# Reshaping a minibinder against a bacterial thioredoxin

The binder covers a surface of Pseudobdellovibrionaceae thioredoxin made of an exposed strand, the loops around it and the final helix. Hydrophobic side chains and accessible backbone lie between several glutamates. The binder, 65 residues long, meets them mainly with two strands and its second helix.

Target: MEILTIETFKEKVFDFTEHKEWVFKGQKPAIIDFYADWCGPCHQLNPILQDTEEIFKDRVNFYKVNTEESPELSALFEVQSIPALLFIPLGEEPAMSAGVIPRDKLEQAIKEIFKLI

Starting binder: QDGLFIFRSESEDGRRFYLVFYLENPRFLEIARELAERLEREGIYGREAARAFYRVMTRAQRELQ

Computed backbone of the complex, before any changes:
Amino acid sequence: MEILTIETFKEKVFDFTEHKEWVFKGQKPAIIDFYADWCGPCHQLNPILQDTEEIFKDRVNFYKVNTEESPELSALFEVQSIPALLFIPLGEEPAMSAGVIPRDKLEQAIKEIFKLI
Amino acid sequence: QDGLFIFRSESEDGRRFYLVFYLENPRFLEIARELAERLEREGIYGREAARAFYRVMTRAQRELQ
């Protein structure tokens, strides 16, 4: 699962230096996991995300952002707590989450937010 | 109750704003439902509603945990 930097975030997700409003650059829906190494619950979420990525890898891109290395990215989305997942559908505003989500509920949320079967 | 709460609000221009919460504690589920109803009653929609909901719920979880 790729860890985004400011530069790769601008290339793959959203170039906030070019656009005032949200303009997603990806061709598939994406999920971004906002984490930090000190965050115990973030580590609990990791295996859930890995399993979920395996299920959706052809339909959803999965990324991570280290909030200590790229605090500007967490500020951009006003992240209030971690772990947080940002759900990026095609053609709609991104959806924010908070806390650890069980595997079956994460799959349900992905299908509902991204309109997948 | 399955614990998954998806908040949805539509702005006047038709843009949809979502938040995803997994709320194991039934108390937080009731808080979430009551907050969503209050925002609707007060005519708060769209991005403003989502921003308010996110901040209240994340704060509530921190303070009660």

Every structure and binding outcome here comes from computation, not measurement. Each mutant is made from the running best and compared with it.

## 1. D2N+L19I

Binder loop residue D2 grazes target K105, and L19, on the second strand, packs against target M96. Does D2N+L19I send predicted binding up, down or leave it flat?

Up, and this becomes the running best. N2 settles against K105, while I19 only brushes M96. Binder Q61 gains a hydrogen bond to the target's A98 backbone. Branched isoleucine may favour the strand conformation, but this mutant cannot separate the swaps.

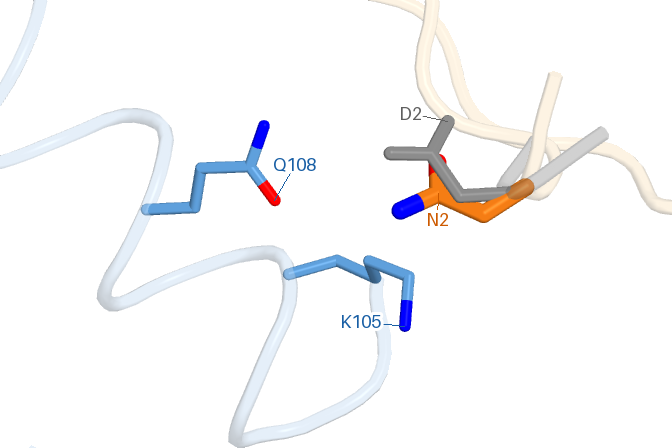
D2N beside target K105 and Q108, with the old side chain gray, the new one orange and target residues blue. Throughout, dashed lines are the polar contacts of just the one model drawn; the text counts only contacts that most of the models share.

## 2. Y18R

Y18, on the binder's second strand, rests on target A95. Is complex formation predicted to be favoured or disfavoured by Y18R?

Favoured, so R18 is carried forward. It forms a salt bridge with target E92, although Q61's hydrogen bond goes. A long, positive side chain probably suits this acidic loop better than a ring.

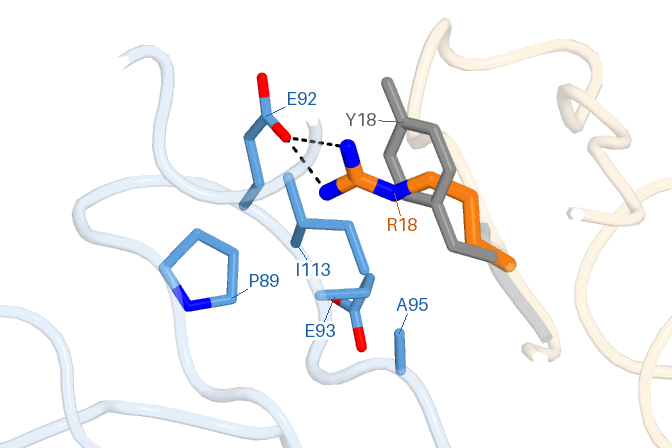
Y18R near target E92, E93 and A95.

## 3. L4F+R18Q

L4, on the binder's first strand, lies against target helix residues K105, Q108 and A109, while R18 pairs with target E92. Is L4F+R18Q a stronger predicted binder?

No, it is predicted to be far weaker. F4 keeps leucine's partners. Q18 makes a backbone hydrogen bond with target M96 but has no salt bridge. The lost charge is a plausible cause, though the bulkier F4 may contribute.

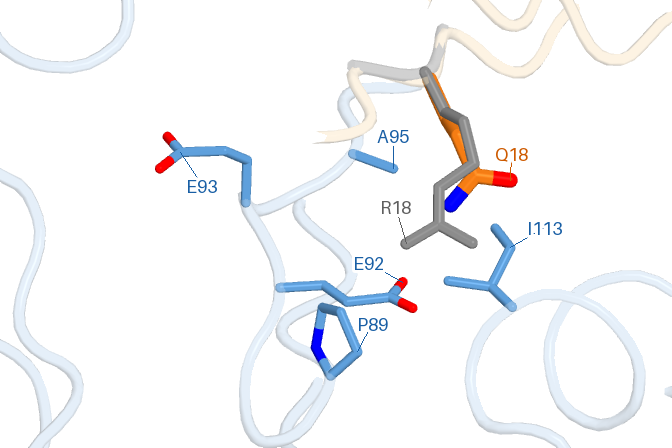
R18Q near target E92, E93 and A95.

## 4. R18Y+R62Q

Binder R18 bridges to target E92, and R62, on the second helix, just reaches target Q80. How would modelled binding shift with R18Y+R62Q?

It would likely weaken greatly. Y18 returns to target A95, Q62 skims Q80 and S81, and binder R8 loses a salt bridge to target E112. Removing two positive charges probably hurts against so acidic a surface.

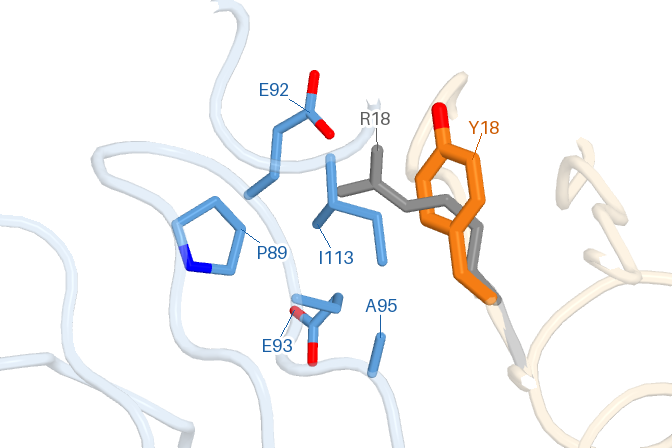
R18Y near target E92, A95 and I113.

## 5. Y22W+Y54Q

Binder strand residue Y22 nestles against target I101, P102 and K105. Helix residue Y54 covers target V79, Q80 and M96 and hydrogen-bonds to Q80's backbone. Is Y22W+Y54Q predicted to bind less well than the running best?

Yes, much weaker binding is predicted, with no reliable pose. Tryptophan may crowd its site, and glutamine lacks tyrosine's broad packing face; either could be responsible.

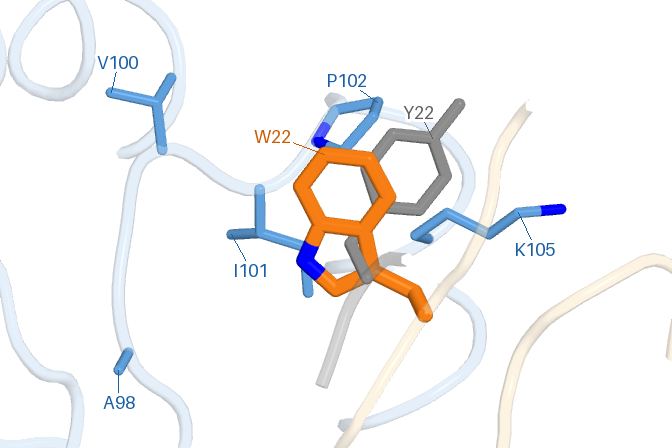
Y22W among target I101, P102 and K105.

## 6. R18Y+I19A

Binder R18 pairs with target E92, and its neighbour I19 lightly touches target M96. Up, down or flat: what does R18Y+I19A do to predicted binding?

Down. Y18 lies on target I113, A19 grazes A95 and M96, and the binder's helix loses some packing on V79 and Q80. Every mutant giving up R18 has fallen back, consistent with Y18R's gain, though alanine may also loosen the strand.

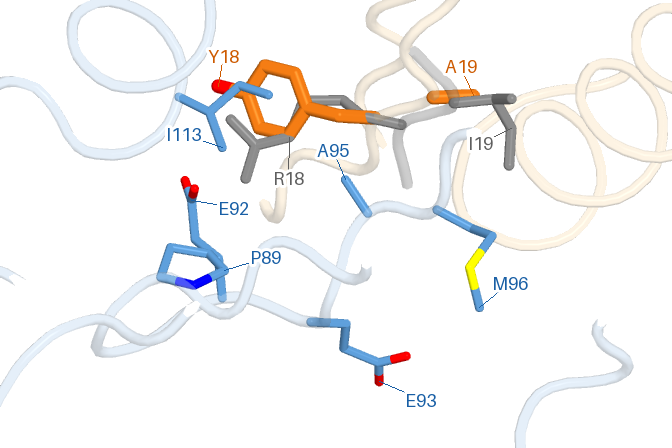
R18Y+I19A near target E92, A95, M96 and I113.

## 7. R15H+Y22W

R15, on the binder's second strand, lies along target E93 and forms a salt bridge with it. Y22 contacts target I101, P102 and K105. Do the predictions favour or disfavour the complex with R15H+Y22W?

They strongly disfavour it, and no convincing arrangement emerges. Y22W is common to two failures, which casts suspicion on it, but shorter, mostly neutral histidine is also an unlikely substitute for arginine.

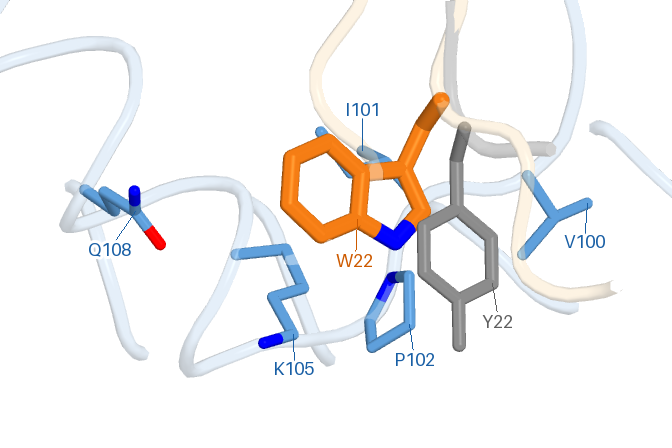
Y22W beside target I101, P102, K105 and Q108.

## 8. R51M

R51, on the binder's second helix, makes a salt bridge with target E78. Is R51M computed to bind more strongly?

No, far more weakly, and its placement is uncertain. Methionine keeps much of arginine's length but none of its charge, suggesting that the pairing with E78 matters even with binder R55 also serving that glutamate.

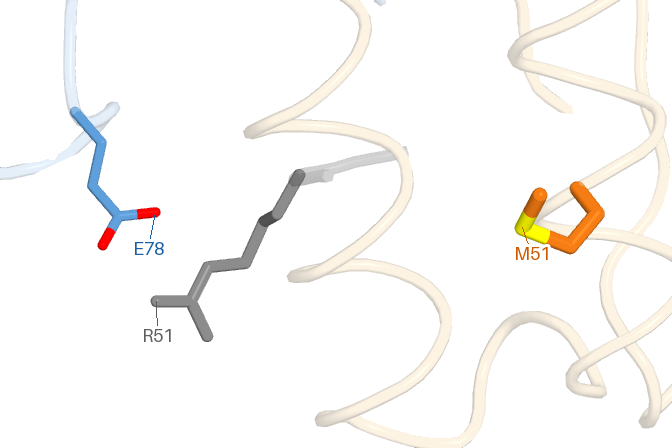
R51M near target E78, laid onto the earlier design's pose.

## 9. R15G

Binder R15 offers target E93 both packing and an opposite charge. How would predicted binding move if the binder took on R15G?

It would probably fall sharply; the complex has no dependable pose. Glycine removes the whole side chain and makes the backbone more flexible, so the damage may involve the strand's shape as well as its contacts.

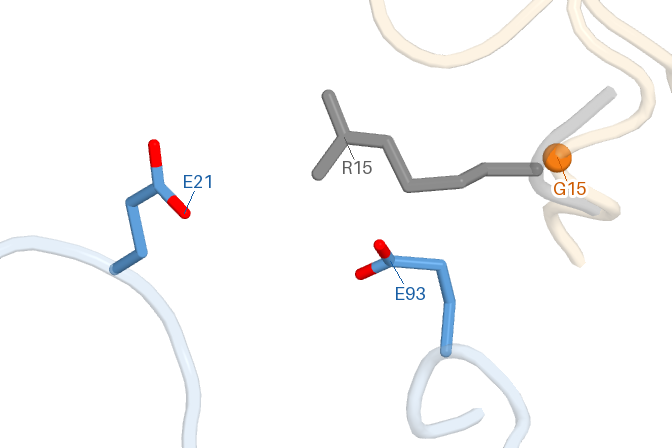
R15G near target E21 and E93.

## 10. Q61Y

Q61, late in the binder's second helix, has no lasting target contact in the running best. Is Q61Y expected to bind less well?

Yes, much weaker binding is expected. Y61 only skims target A98 and G99. Elsewhere, binder R15 leaves target E93, R8 switches from E112 to E93, and R18 also engages E93. The ring may nudge the binder out of position, though its light contacts explain little.

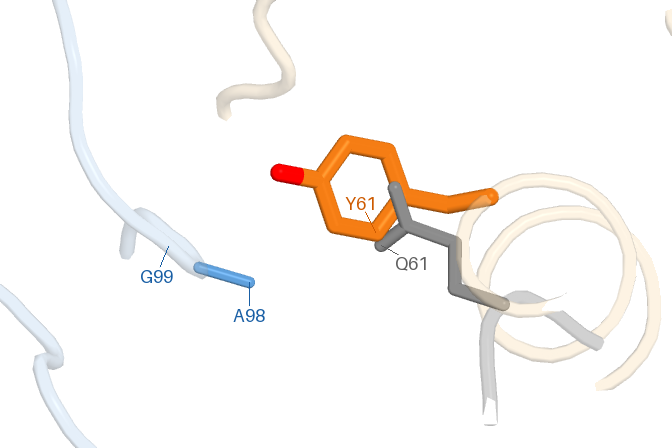
Q61Y beside target A98 and G99.

## 11. R16F+F21Y

On the binder's second strand, R16 sits near the like charge of target K115, and F21 rests on target A98. Does computed binding go up, down or stay flat with R16F+F21Y?

Far down, without a trustworthy pose. Any relief from repulsion is evidently not enough. The ring at 16 or the added hydroxyl at 21 may fit poorly.

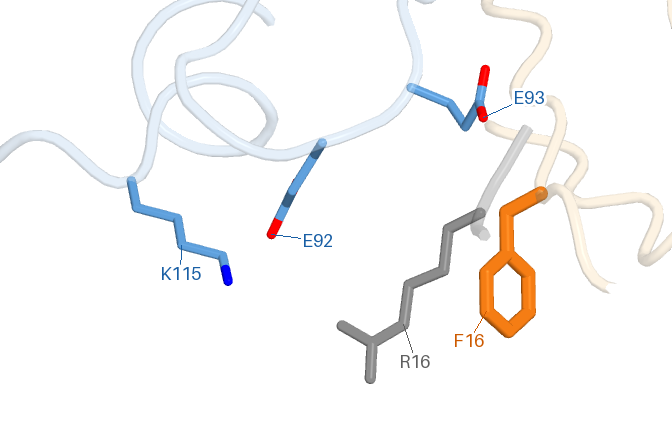
R16F near target E92, E93 and K115.

## 12. V20K+R47S

Binder V20 packs against target F87 and S97 and hydrogen-bonds, backbone to backbone, with M96. Helix residue R47 pairs with target E93. Is complex formation favoured or disfavoured in the model of V20K+R47S?

Heavily disfavoured, and the docking is unresolved. Lysine would bring charge into a hydrophobic contact, while serine cannot keep the salt bridge. Either change might suffice.

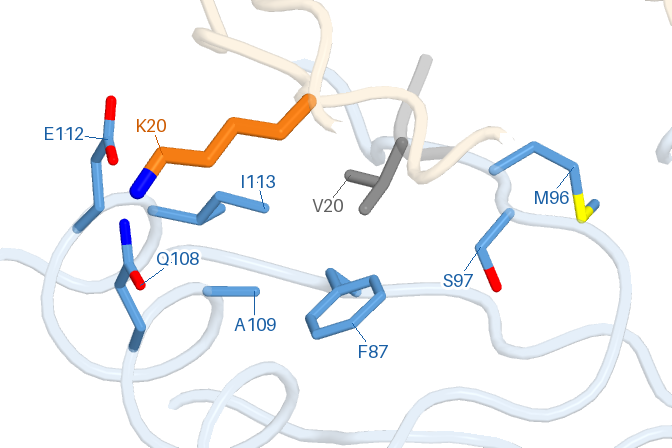
V20K near target F87, M96 and S97, laid onto the earlier design's pose.

## 13. Y22L

Binder Y22 spreads its ring across target I101, P102 and K105. Does Y22L make a stronger predicted binder?

No, a far weaker one, with no credible pose. This swap stands alone, so hydrophobicity by itself seems insufficient here. With tryptophan also appearing only in failed mutants, the site probably prefers tyrosine's size and shape.

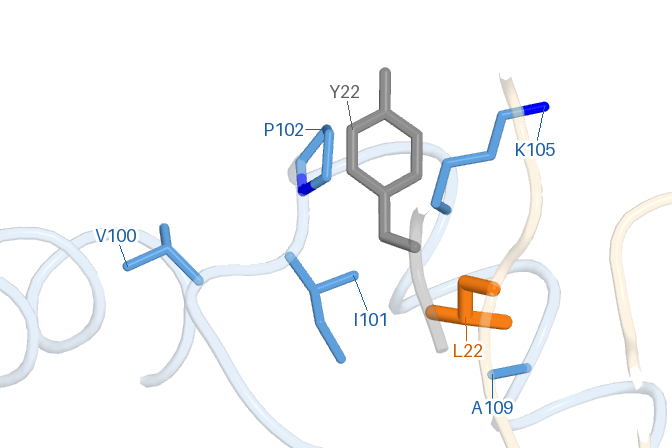
Y22L among target I101, P102 and K105.

## 14. R16H

Binder R16 lies close to positively charged target K115. Which way would R16H shift modelled binding?

It would likely weaken greatly, leaving the binder's position in doubt. Histidine should ease the repulsion, so the contacts do not explain this. Like phenylalanine, it puts a ring at 16, which this spot may not accommodate.

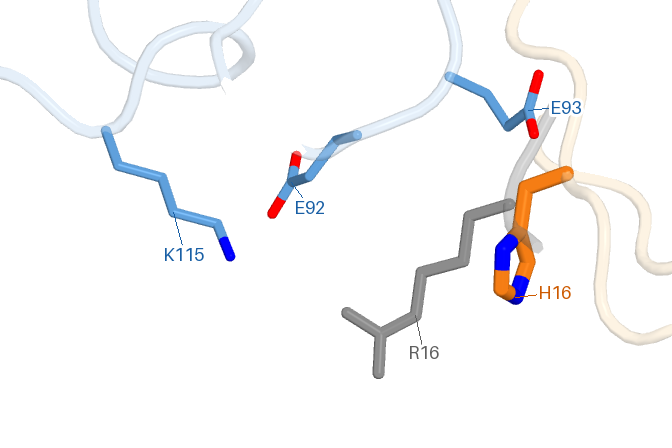
R16H near target E92, E93 and K115.

## 15. N2Y

N2, in the binder's opening loop, makes only glancing contact with target K105 in the running best. Would one anticipate poorer predicted binding from N2Y?

Yes, far poorer, and no well-defined complex is predicted. So light a contact hardly accounts for that; perhaps the loop needs a small polar residue.

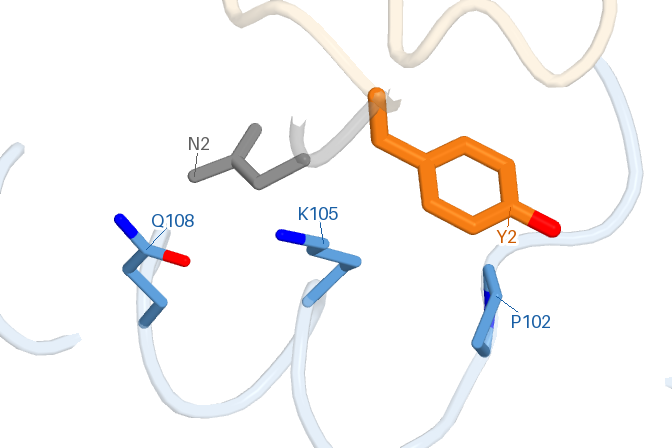
N2Y near target P102, K105 and Q108.

## 16. N2D

Again the swap is at binder N2, on the fringe of target K105. Is predicted binding up, down or flat with N2D?

Flat, so N2 stays. D2 packs on K105, and its charge brings no evident benefit. Since undoing D2N costs essentially nothing here, L19I probably supplied the first mutant's gain.

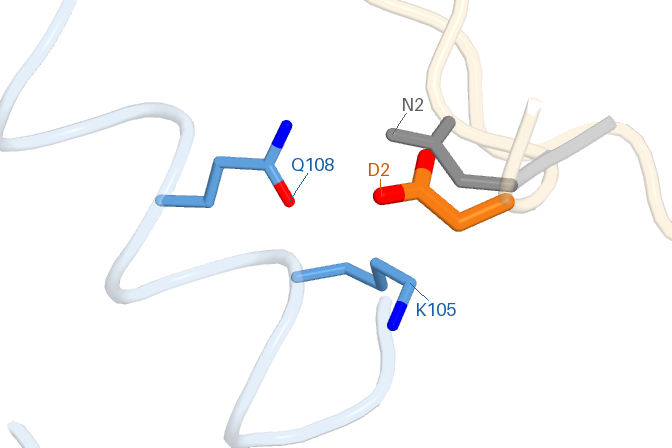
N2D beside target K105 and Q108.

## 17. R16V+F17Y

Binder R16 is near target K115, and F17 leans on target E93. Is the complex predicted to be favoured or disfavoured by R16V+F17Y?

Favoured, and both swaps are kept. V16 brushes E93, Y17 maintains the packing there, and binder Y54 gains packing and a backbone hydrogen bond at target S97. This comes despite losing the salt bridges from binder R8 to E112 and R15 to E93. Compact, strand-friendly valine may remove the repulsion without a ring's drawbacks, but Y17 could equally deserve credit.

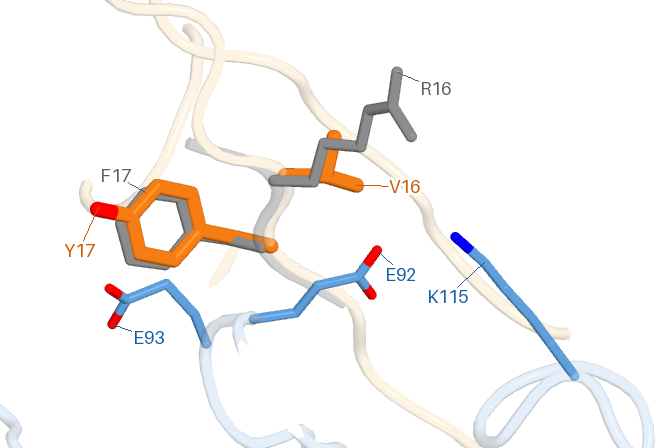
R16V+F17Y near target E92, E93 and K115.

## What this target wants

The overall best carries D2N+R16V+F17Y+Y18R+L19I. Its interface is confidently modelled, and its predicted binding is far better than the starting design's.

Final binder: QNGLFIFRSESEDGRVYRIVFYLENPRFLEIARELAERLEREGIYGREAARAFYRVMTRAQRELQ

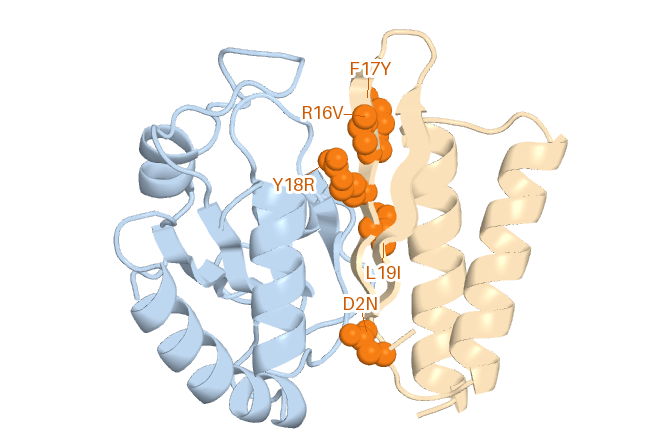
The final complex, with the target pale blue, the binder pale orange and side chains changed from the start as orange spheres.

The predictions favour a hydrophobic centre on the binder's second strand: V20 against target F87 with its backbone bonded to M96, F21 on A98, and tyrosine at 22 against I101, P102 and K105. Binder L4 and I6 cover the target's final helix, while Y54 spans V79, Q80, M96 and S97.

Around that centre, they favour arginines facing target glutamates: R18 with E92, R47 with E93, R51 and R55 with E78, and R15, which finally pairs with E21. Single swaps support R15, R18, Y22 and R51; the evidence for V20, R47 and Y54 comes from paired swaps.

At binder position 2, asparagine or aspartate serves, and V16 with Y17, along with I19, accompanies better predicted binding. The models argue against stripping the arginines at 15, 18 or 51, replacing Y22, or putting rings at 2, 16 or 61, even though those last positions make little contact.